Engineer: A phenylalanine on a beta strand marks our site on this single-stranded DNA-binding protein from Bacteroidales.

The target sequence is: MKAMNNFTISGFVVNDAKVKNFEKASVARFGLSFRTTEKKGDQKVKKSSILDMETWIKKDDTATIDMLKKGTLIKVEGFFKADSYTKDGKEVHKTVFAVTKIEIIETKAPKVA

The starting antibody Fv is: VH: QVQLQESGPGLVKPSETLSLTCTVSGFSVSDYLLHWVRQAPGKGLEWLGVIYGDVGDHYNTPFTSRLTISVDTSKNQFSLKLSSVTAADTAVYYCARTQRYYFSHWGQGTLVTVSS VL: EIVLTQSPDFQSVTPKEKVTITCRASQSVGSYLHWYQQKPDQSPKLLIKHASTLNSGIPSRFSGSGSGTDFTLTINSLEAEDAATYYCQQSYSSPRTFGQGTKLEIK

Predicted starting complex, target first:
Amino acid sequence: MKAMNNFTISGFVVNDAKVKNFEKASVARFGLSFRTTEKKGDQKVKKSSILDMETWIKKDDTATIDMLKKGTLIKVEGFFKADSYTKDGKEVHKTVFAVTKIEIIETKAPKVA
Amino acid sequence: QVQLQESGPGLVKPSETLSLTCTVSGFSVSDYLLHWVRQAPGKGLEWLGVIYGDVGDHYNTPFTSRLTISVDTSKNQFSLKLSSVTAADTAVYYCARTQRYYFSHWGQGTLVTVSS
Amino acid sequence: EIVLTQSPDFQSVTPKEKVTITCRASQSVGSYLHWYQQKPDQSPKLLIKHASTLNSGIPSRFSGSGSGTDFTLTINSLEAEDAATYYCQQSYSSPRTFGQGTKLEIK
């Protein structure tokens, strides 16, 4: 039985991914703008929200960075993780949306004649 | 046959909200990237924003605080609301469609004048 | 944002002559550059997609070339009906941007 910790979400990249380099890999961080439908009384209200995402990549993975340009419509899959770090002497806890698969969305797929 | 048609008031007072509707036919409003583009009189084209069904929206930076694009699937329409308008918002407004990259289909355009 | 600069802004041209319009991007857009024709009181019409691919129904006298930052639209034998304003547009990065336009008139 596989562990159950997965998300699948689609939306627009809100800013070009910011890349931070480490010894053996890089992390690309980006925001994803997506819509949800929320019930308010008898009405459905659609809202746009932003989730901060990260993906670990090889240091020279320009193909993935190019997919994470502002305004790109993508589908991402990944898992959640809990993370912590120190800022101004205080420990900060956050939920990390760790992206493992990125796919550019094509609207109305082209047909091959 | 693919068609897009803008409609709405041609005159809007300063500080009020500009509202336009694009009625589409020949395709579902949810199947394509749908855009608003405007052209001030005698000037070039300016992209305002895009919506893709229930998936997401994305706006040109100067408009993020006052522009909303919405979809009404039941009427096969999408709309623009631009708040706090000034004379600088006077333009011909186009709705347009892309599959991904280029604007393949355009509405006829509608002139909106912002004047007291 | 990526600025597209067209040259010339305006050109008066003789029928059957070759016309060249350029578009320069402030940074590379790869092949994600497209050309439109706009006649007075009409909406834009797609001519060339992806720098060099002729859109369906567009006369073969139109052609496009270039990649990266420098692009050219060519009309190889101008016809009277080609009098219009021409725009380039990039779709590499948000916001989608257009050149300032090139107006062609017939002498």

Analyst: Every binding verdict here rests on predicted structures, so poses and outcomes alike are computed, not measured. HC and LC mark the antibody's heavy and light chains, and residues with neither label belong to the target. Numbering runs sequentially along each chain, without an antibody scheme.

Engineer: The first design combines HC p.Asp57Glu, p.His58Phe and p.Tyr101Lys. In CDR-H2, HC Asp57 forms a salt bridge with Arg35 and a hydrogen bond with Ser48, while HC His58 lies against Phe12, Lys70 and Gly71. HC Tyr101, in CDR-H3, has no steady partner. Is this an upgrade?

Analyst: Yes, it's a predicted upgrade, and it becomes the parent sequence. HC Glu57 keeps the salt bridge but drops Ser48, HC Phe58 meets the same three neighbours, and HC Lys101 makes no lasting contact. Elsewhere, LC Tyr92 gains Asp66, while HC Tyr52 leaves Phe12 and Thr107. A less polar ring plausibly suits Phe12, though no mutation can take sole credit.

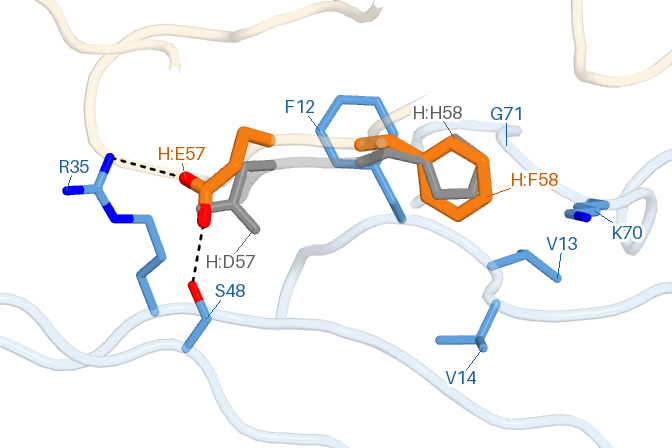
HC p.His58Phe and p.Asp57Glu beside target Phe12, Arg35 and Lys70, with old side chains gray, new ones orange and target residues blue. Dashes in these pictures mark polar contacts in a single prediction; the discussion ignores those that don't recur across predictions.

Engineer: Next come HC p.Leu33Met, p.Phe58Ile and p.Gln99Tyr. HC Leu33, in CDR-H1, contacts Phe12, Leu73 and Thr107. HC Phe58 covers the Phe12 patch, and HC Gln99, in CDR-H3, grazes Thr107. Is binding lost?

Analyst: Yes, predicted binding declines, so the parent sequence stays. No reliable pose emerges. Losing the ring beside Phe12 may contribute, but the three effects can't be separated.

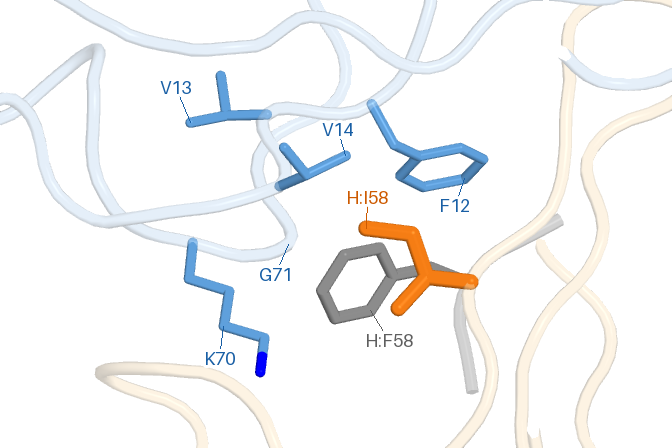
HC p.Phe58Ile with target Phe12, Lys70 and Gly71.

Engineer: HC Tyr32, in CDR-H1, rests on Thr107 and Lys108 and hydrogen-bonds to the Lys108 backbone. True or false: HC p.Tyr32Thr would outperform the parent sequence.

Analyst: True, it's predicted to outperform it by a wide margin, and it carries forward. HC Thr32 touches only Thr107, but HC Leu33 gains a backbone hydrogen bond to that residue, and framework HC Val2 reaches Pro110. Removing the bulky ring probably lets the target's C-terminal loop settle closer to the heavy chain.

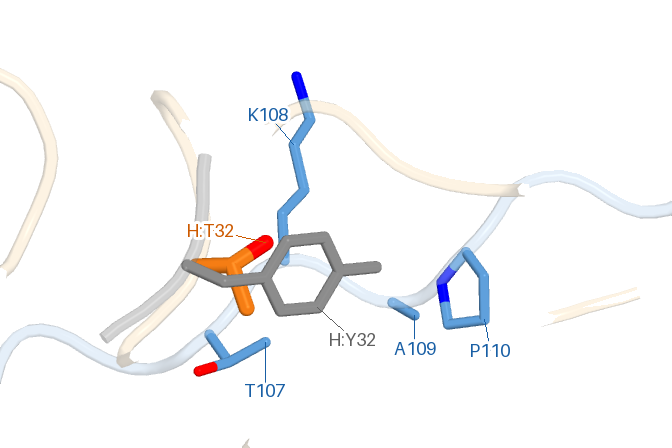
HC p.Tyr32Thr with target Thr107 through Pro110.

Engineer: HC p.Gly26Phe puts a ring on a CDR-H1 residue that only brushes Pro110. Is this a stronger binder?

Analyst: No, it's expected to bind about as well, and it isn't kept. HC Phe26 merely skims Pro110 and Lys111, although HC Arg100 gains a backbone hydrogen bond to Glu106. The ring seems too peripheral to bury much surface.

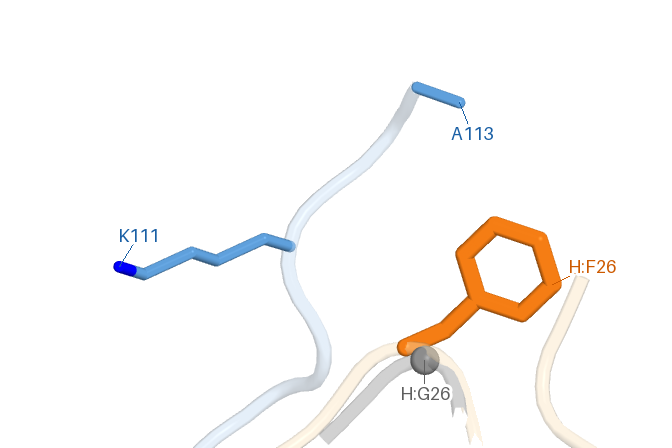
HC p.Gly26Phe with target Lys111 and Ala113.

Engineer: Consider HC p.Val50Tyr, p.Arg97Asp and p.Thr98Tyr. HC Val50, in CDR-H2, sits against Phe12. In CDR-H3, HC Arg97 lightly touches Thr107, Lys108 and Pro110, and HC Thr98 makes a backbone hydrogen bond to Thr107. Is this an upgrade?

Analyst: No, it's a large predicted downgrade. HC Tyr50 trades Phe12 for a hydrogen bond to the Gly71 backbone, HC Asp97 has no stable contact, and HC Tyr98 just grazes Glu106. HC Thr32 and HC Leu33 lose contacts with Thr107, while HC Phe27 and HC Asp31 replace HC Val2 on Pro110. Added bulk or reversed charge may displace the target loop.

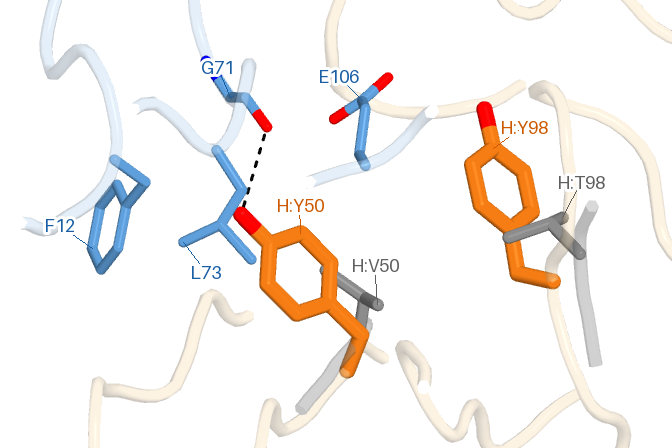
HC p.Val50Tyr and p.Thr98Tyr with target Phe12, Gly71 and Glu106.

Engineer: HC p.Thr32Tyr, p.Glu57Asp and p.Phe58Arg alter the Thr107 contact, the Arg35 salt bridge and the ring on Phe12, respectively. Is binding lost?

Analyst: Yes, computed binding declines sharply, with no dependable pose. This reverses the helpful mutation at HC position 32 and puts a positive charge near nonpolar Phe12 and positive Lys70. Either could hurt.

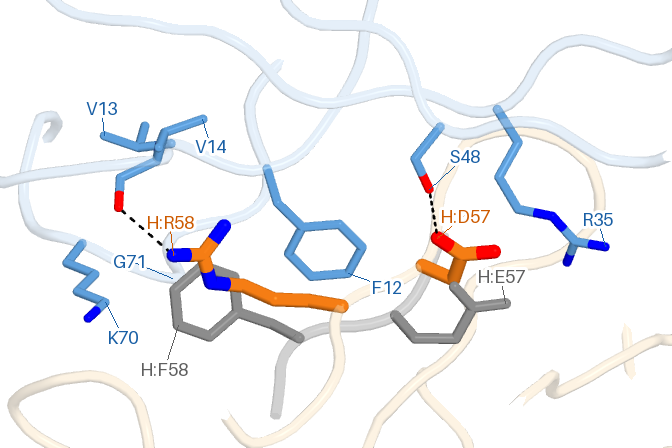
HC p.Phe58Arg and p.Glu57Asp with target Phe12, Arg35 and Lys70.

Engineer: In the parent sequence, HC Leu33 leans on Leu73 and bonds through its backbone to Thr107. True or false: HC p.Leu33Phe would bind better.

Analyst: False, it's predicted to underperform. HC Phe33 contacts Phe12, Leu73 and Thr107, but its backbone bond to Thr107 disappears, as does the one from HC Thr98. HC Thr32 also lets go of Thr107. The larger side chain appears to gain packing at the expense of the loop's hydrogen bonds.

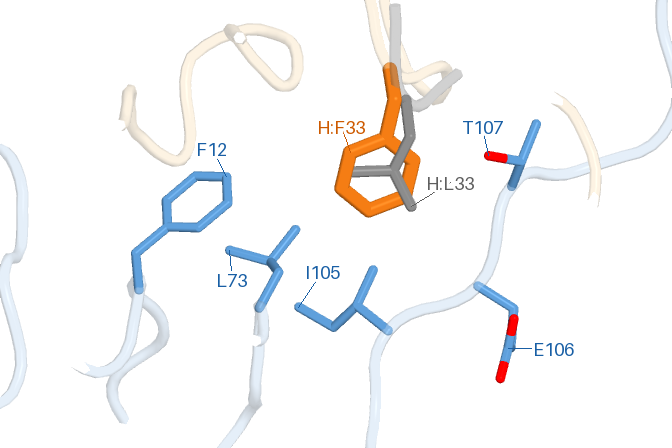
HC p.Leu33Phe with target Phe12, Leu73 and Thr107.

Engineer: Now HC p.Glu57Asp and p.Phe58Arg come with HC p.Lys101Tyr. The first two change the partners of Arg35 and the Phe12 patch, while HC Lys101 scarcely reaches Glu106. Is this a stronger binder?

Analyst: No, it's modelled as much weaker, and its placement is uncertain even with HC Thr32 retained. HC Asp57 and HC Tyr101 both occur in the starting complex, which makes HC Arg58 the likeliest cause, though it isn't isolated.

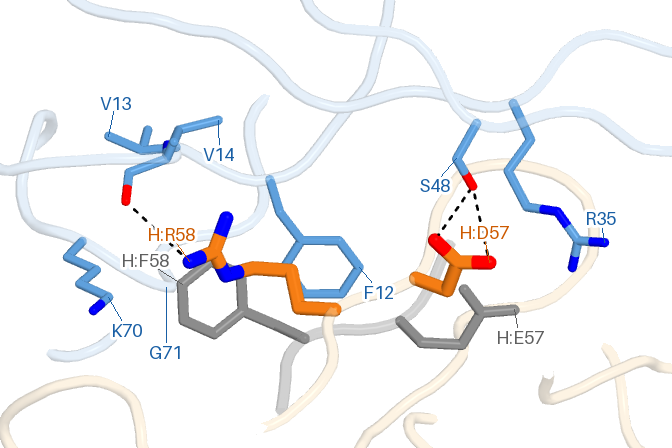
HC p.Phe58Arg and p.Glu57Asp with target Phe12, Arg35 and Ser48.

Engineer: HC Gln99 skims Thr107, Ala109 and Pro110. Is HC p.Gln99Glu an upgrade?

Analyst: No, it's a sideways move in the predictions, so the parent sequence stands. HC Glu99 still skims Thr107 and Pro110, and HC Val55 gains a main-chain hydrogen bond with Arg35. The new charge finds no salt bridge, which may be why it matters little.

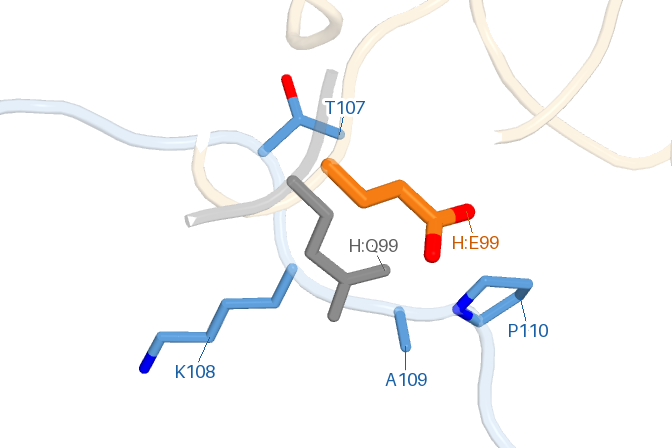
HC p.Gln99Glu with target Thr107 through Pro110.

Engineer: HC p.Phe58Ala removes the ring lying against Phe12, Lys70 and Gly71. Is binding lost?

Analyst: Yes, predicted binding falls steeply, and no trustworthy pose remains. This single mutation ties the loss to HC position 58. A methyl group presumably can't cover the patch that the ring does.

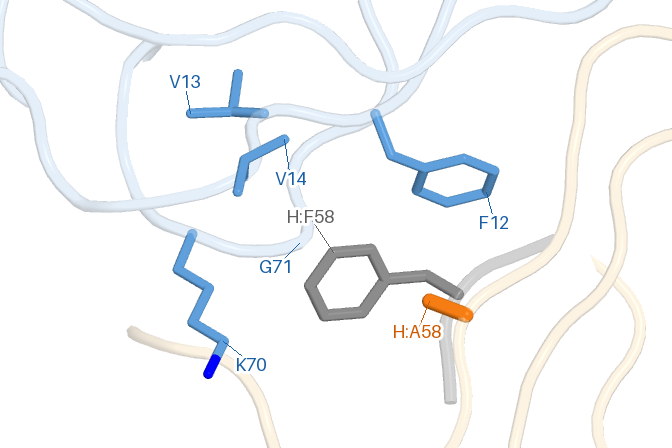
HC p.Phe58Ala with target Phe12, Lys70 and Gly71.

Engineer: Take HC p.Thr32Ser with LC p.Ser94Ala. HC Thr32 rests on Thr107. LC Ser94, in CDR-L3, lies against Lys70 and bonds to its backbone through both main chain and hydroxyl. True or false: this design would outperform the parent sequence.

Analyst: True, it's expected to outperform it, and both mutations carry forward. HC Ser32 only brushes Thr107, while LC Ala94 keeps the packing and main-chain bond with Lys70. HC Arg97 now presses on Thr107, and backbone hydrogen bonds appear from HC Asp54 to Arg35 and HC Arg100 to Glu106. Smaller side chains may allow a closer fit, but either mutation could be responsible.

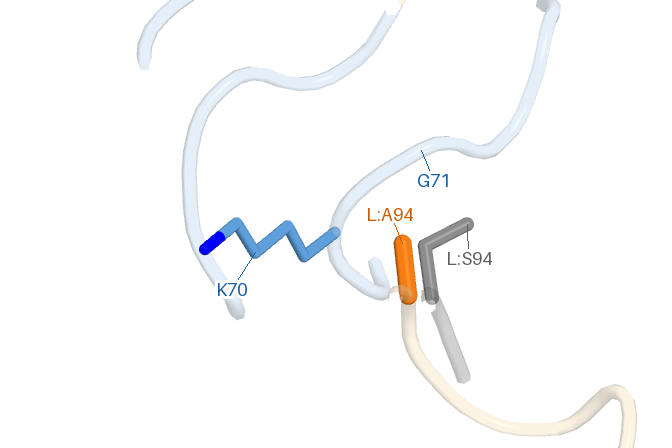
LC p.Ser94Ala with target Lys70 and Gly71.

Engineer: HC p.Ser32His and p.Glu57Ile replace that light touch on Thr107 and the acid paired with Arg35. Is this a stronger binder?

Analyst: No, it's predicted to be far weaker. HC His32 sits against Thr107, and HC Ile57 touches Arg35 without a salt bridge. Backbone bonds from HC Asp31 to Lys108 and HC Leu33 to Thr107 vanish, along with the HC Val2 contact on Pro110. Renewed crowding of the loop and the missing charge pair could both contribute.

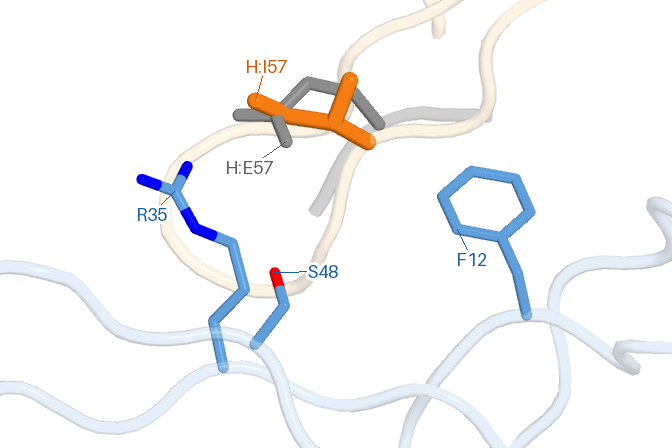
HC p.Glu57Ile with target Phe12, Arg35 and Ser48.

Engineer: Here are HC p.Leu33Ser, HC p.Gly56Trp and LC p.Tyr92Glu. HC Leu33 contacts Phe12 and Leu73 and bonds to Thr107. HC Gly56, in CDR-H2, grazes Phe12 and Arg35. LC Tyr92, in CDR-L3, lies against Asp66 and Lys69 and hydrogen-bonds to Asp66. Is this an upgrade?

Analyst: No, it's a major computed downgrade, with no settled pose to inspect. Lost nonpolar packing, a bulky ring in place of glycine and an acid near Asp66 are all possible causes.

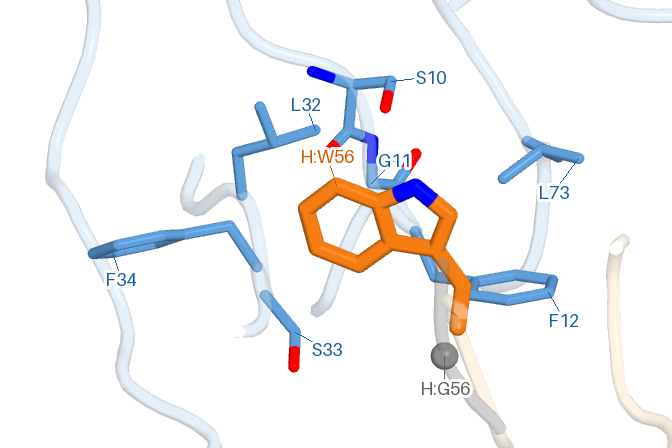
HC p.Gly56Trp, laid onto the earlier design's pose, with target Ser10, Phe12 and Leu73.

Engineer: HC p.Phe58Asn swaps the ring on Phe12, Lys70 and Gly71 for a small amide. Is binding lost?

Analyst: Yes, modelled binding declines. HC Asn58 keeps Phe12 but misses Lys70 and Gly71, and HC Asp54 loses its backbone bond to Arg35. Asparagine seems to fill only part of the space.

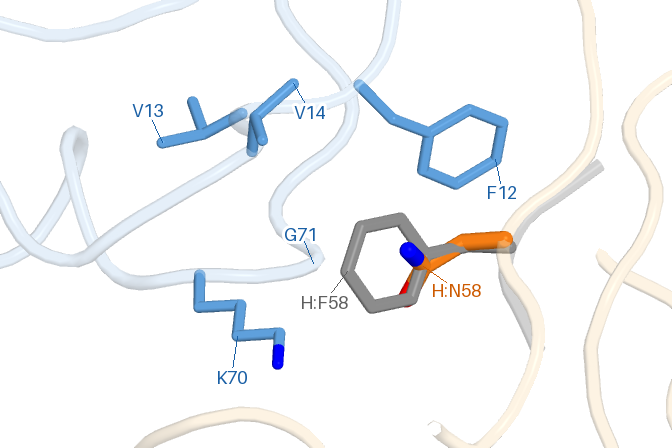
HC p.Phe58Asn with target Phe12, Lys70 and Gly71.

Engineer: HC p.Leu33Phe returns with HC p.Arg100Glu. HC Leu33 engages Phe12, Leu73 and Thr107, while HC Arg100, in CDR-H3, bonds through its backbone to Glu106. True or false: the pair would outperform the parent sequence.

Analyst: False, it's expected to underperform. HC Phe33 meets Leu73, Ile105 and Glu106 but loses Phe12 and the Thr107 bond, and HC Asp31 releases Lys108. HC Glu100 makes a main-chain bond with Glu106. Those two acids may repel, but the phenylalanine already does harm alone and could explain the decline.

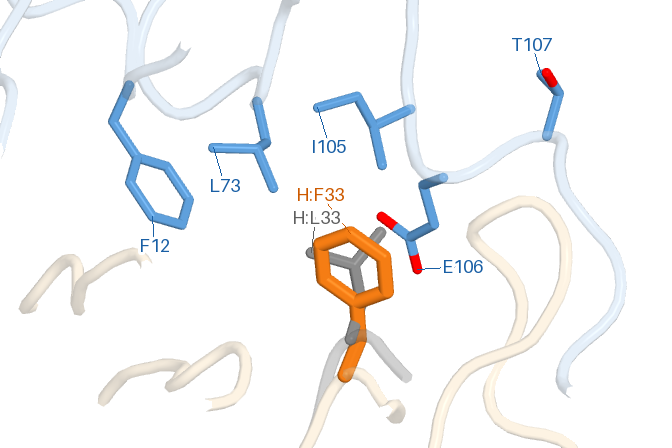
HC p.Leu33Phe with target Leu73, Ile105 and Glu106.

Engineer: HC Tyr52, in CDR-H2, rests on Leu73 and Ile105. Does HC p.Tyr52Phe make a stronger binder?

Analyst: No, it's predicted to bind about as well, so tyrosine stays. HC Phe52 keeps both contacts, suggesting that the ring does the work and the hydroxyl adds little.

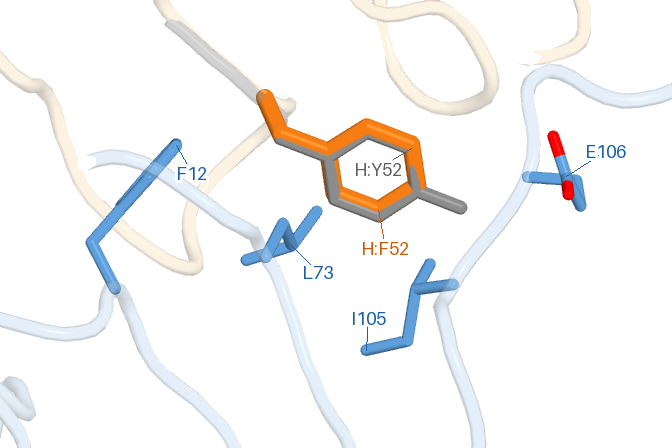
HC p.Tyr52Phe with target Leu73 and Ile105.

Engineer: Consider HC p.Val50Ala, HC p.Lys101Tyr and LC p.Ser93Pro. HC Val50 contacts Phe12, HC Lys101 brushes Thr72, Ile104 and Glu106, and LC Ser93, in CDR-L3, hydrogen-bonds to Asp16. Is this an upgrade?

Analyst: No, it's a large predicted downgrade, and the antibody sits differently. HC Tyr101 lies against Ile104 and bonds to its backbone, but HC Ala50 has no steady partner and LC Pro93 only grazes Thr107. Losing the Phe12 and Asp16 contacts may undermine the earlier pose.

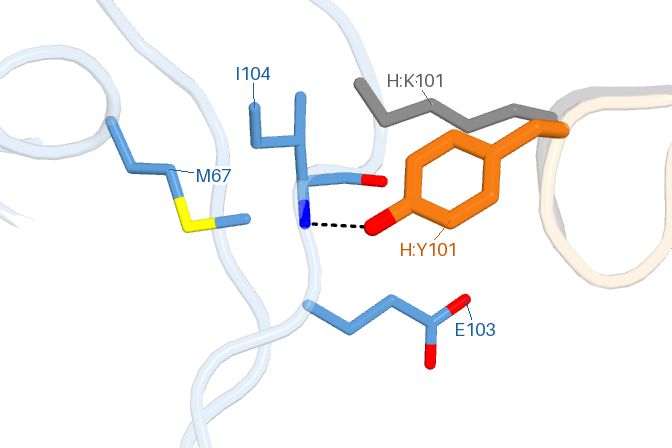
HC p.Lys101Tyr, with the old binder laid onto the new pose, beside target Met67, Glu103 and Ile104.

Engineer: Which design comes out best overall?

Analyst: The one carrying HC p.Tyr32Ser, p.Asp57Glu, p.His58Phe and p.Tyr101Lys, plus LC p.Ser94Ala. Its predicted binding is far better than the start's, and its interface is modelled with confidence.

Its sequence is: VH: QVQLQESGPGLVKPSETLSLTCTVSGFSVSDSLLHWVRQAPGKGLEWLGVIYGDVGEFYNTPFTSRLTISVDTSKNQFSLKLSSVTAADTAVYYCARTQRKYFSHWGQGTLVTVSS VL: EIVLTQSPDFQSVTPKEKVTITCRASQSVGSYLHWYQQKPDQSPKLLIKHASTLNSGIPSRFSGSGSGTDFTLTINSLEAEDAATYYCQQSYSAPRTFGQGTKLEIK

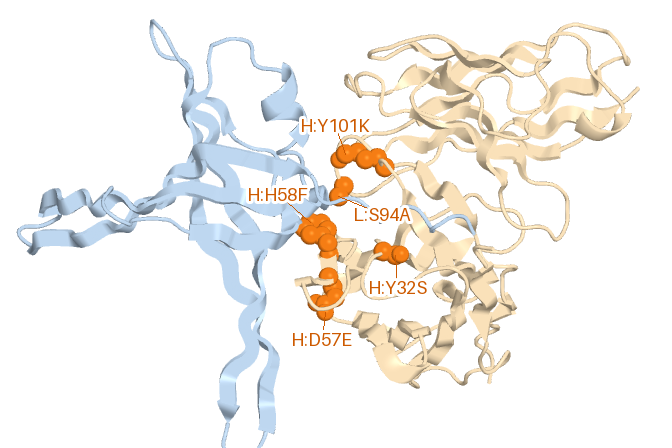
The whole final complex, with the target pale blue, the binder pale orange and side chains that differ from the start as orange spheres.

Engineer: What does this target want from a binder?

Analyst: The predictions favor a nonpolar cover over Phe12, Leu73 and Ile105, made of HC Phe58, HC Val50, HC Leu33 and either tyrosine or phenylalanine at HC position 52. They also favor serine or threonine at HC position 32, apparently leaving room for Glu106 through Lys108 to hydrogen-bond with the CDR-H1 and CDR-H3 backbones.

Around that core, the best design pairs HC Asp54 and HC Glu57 with Arg35, HC Asp54 with Lys46, LC Tyr92 with Asp66, LC Ser93 with Asp16 and LC Ala94 with Lys70, though no design isolates those contributions.

The predictions argue against small or charged replacements for HC Phe58, and against rings at HC positions 32 and 33. Extra bulk at HC position 26 or an acid at HC position 99 brings no expected gain.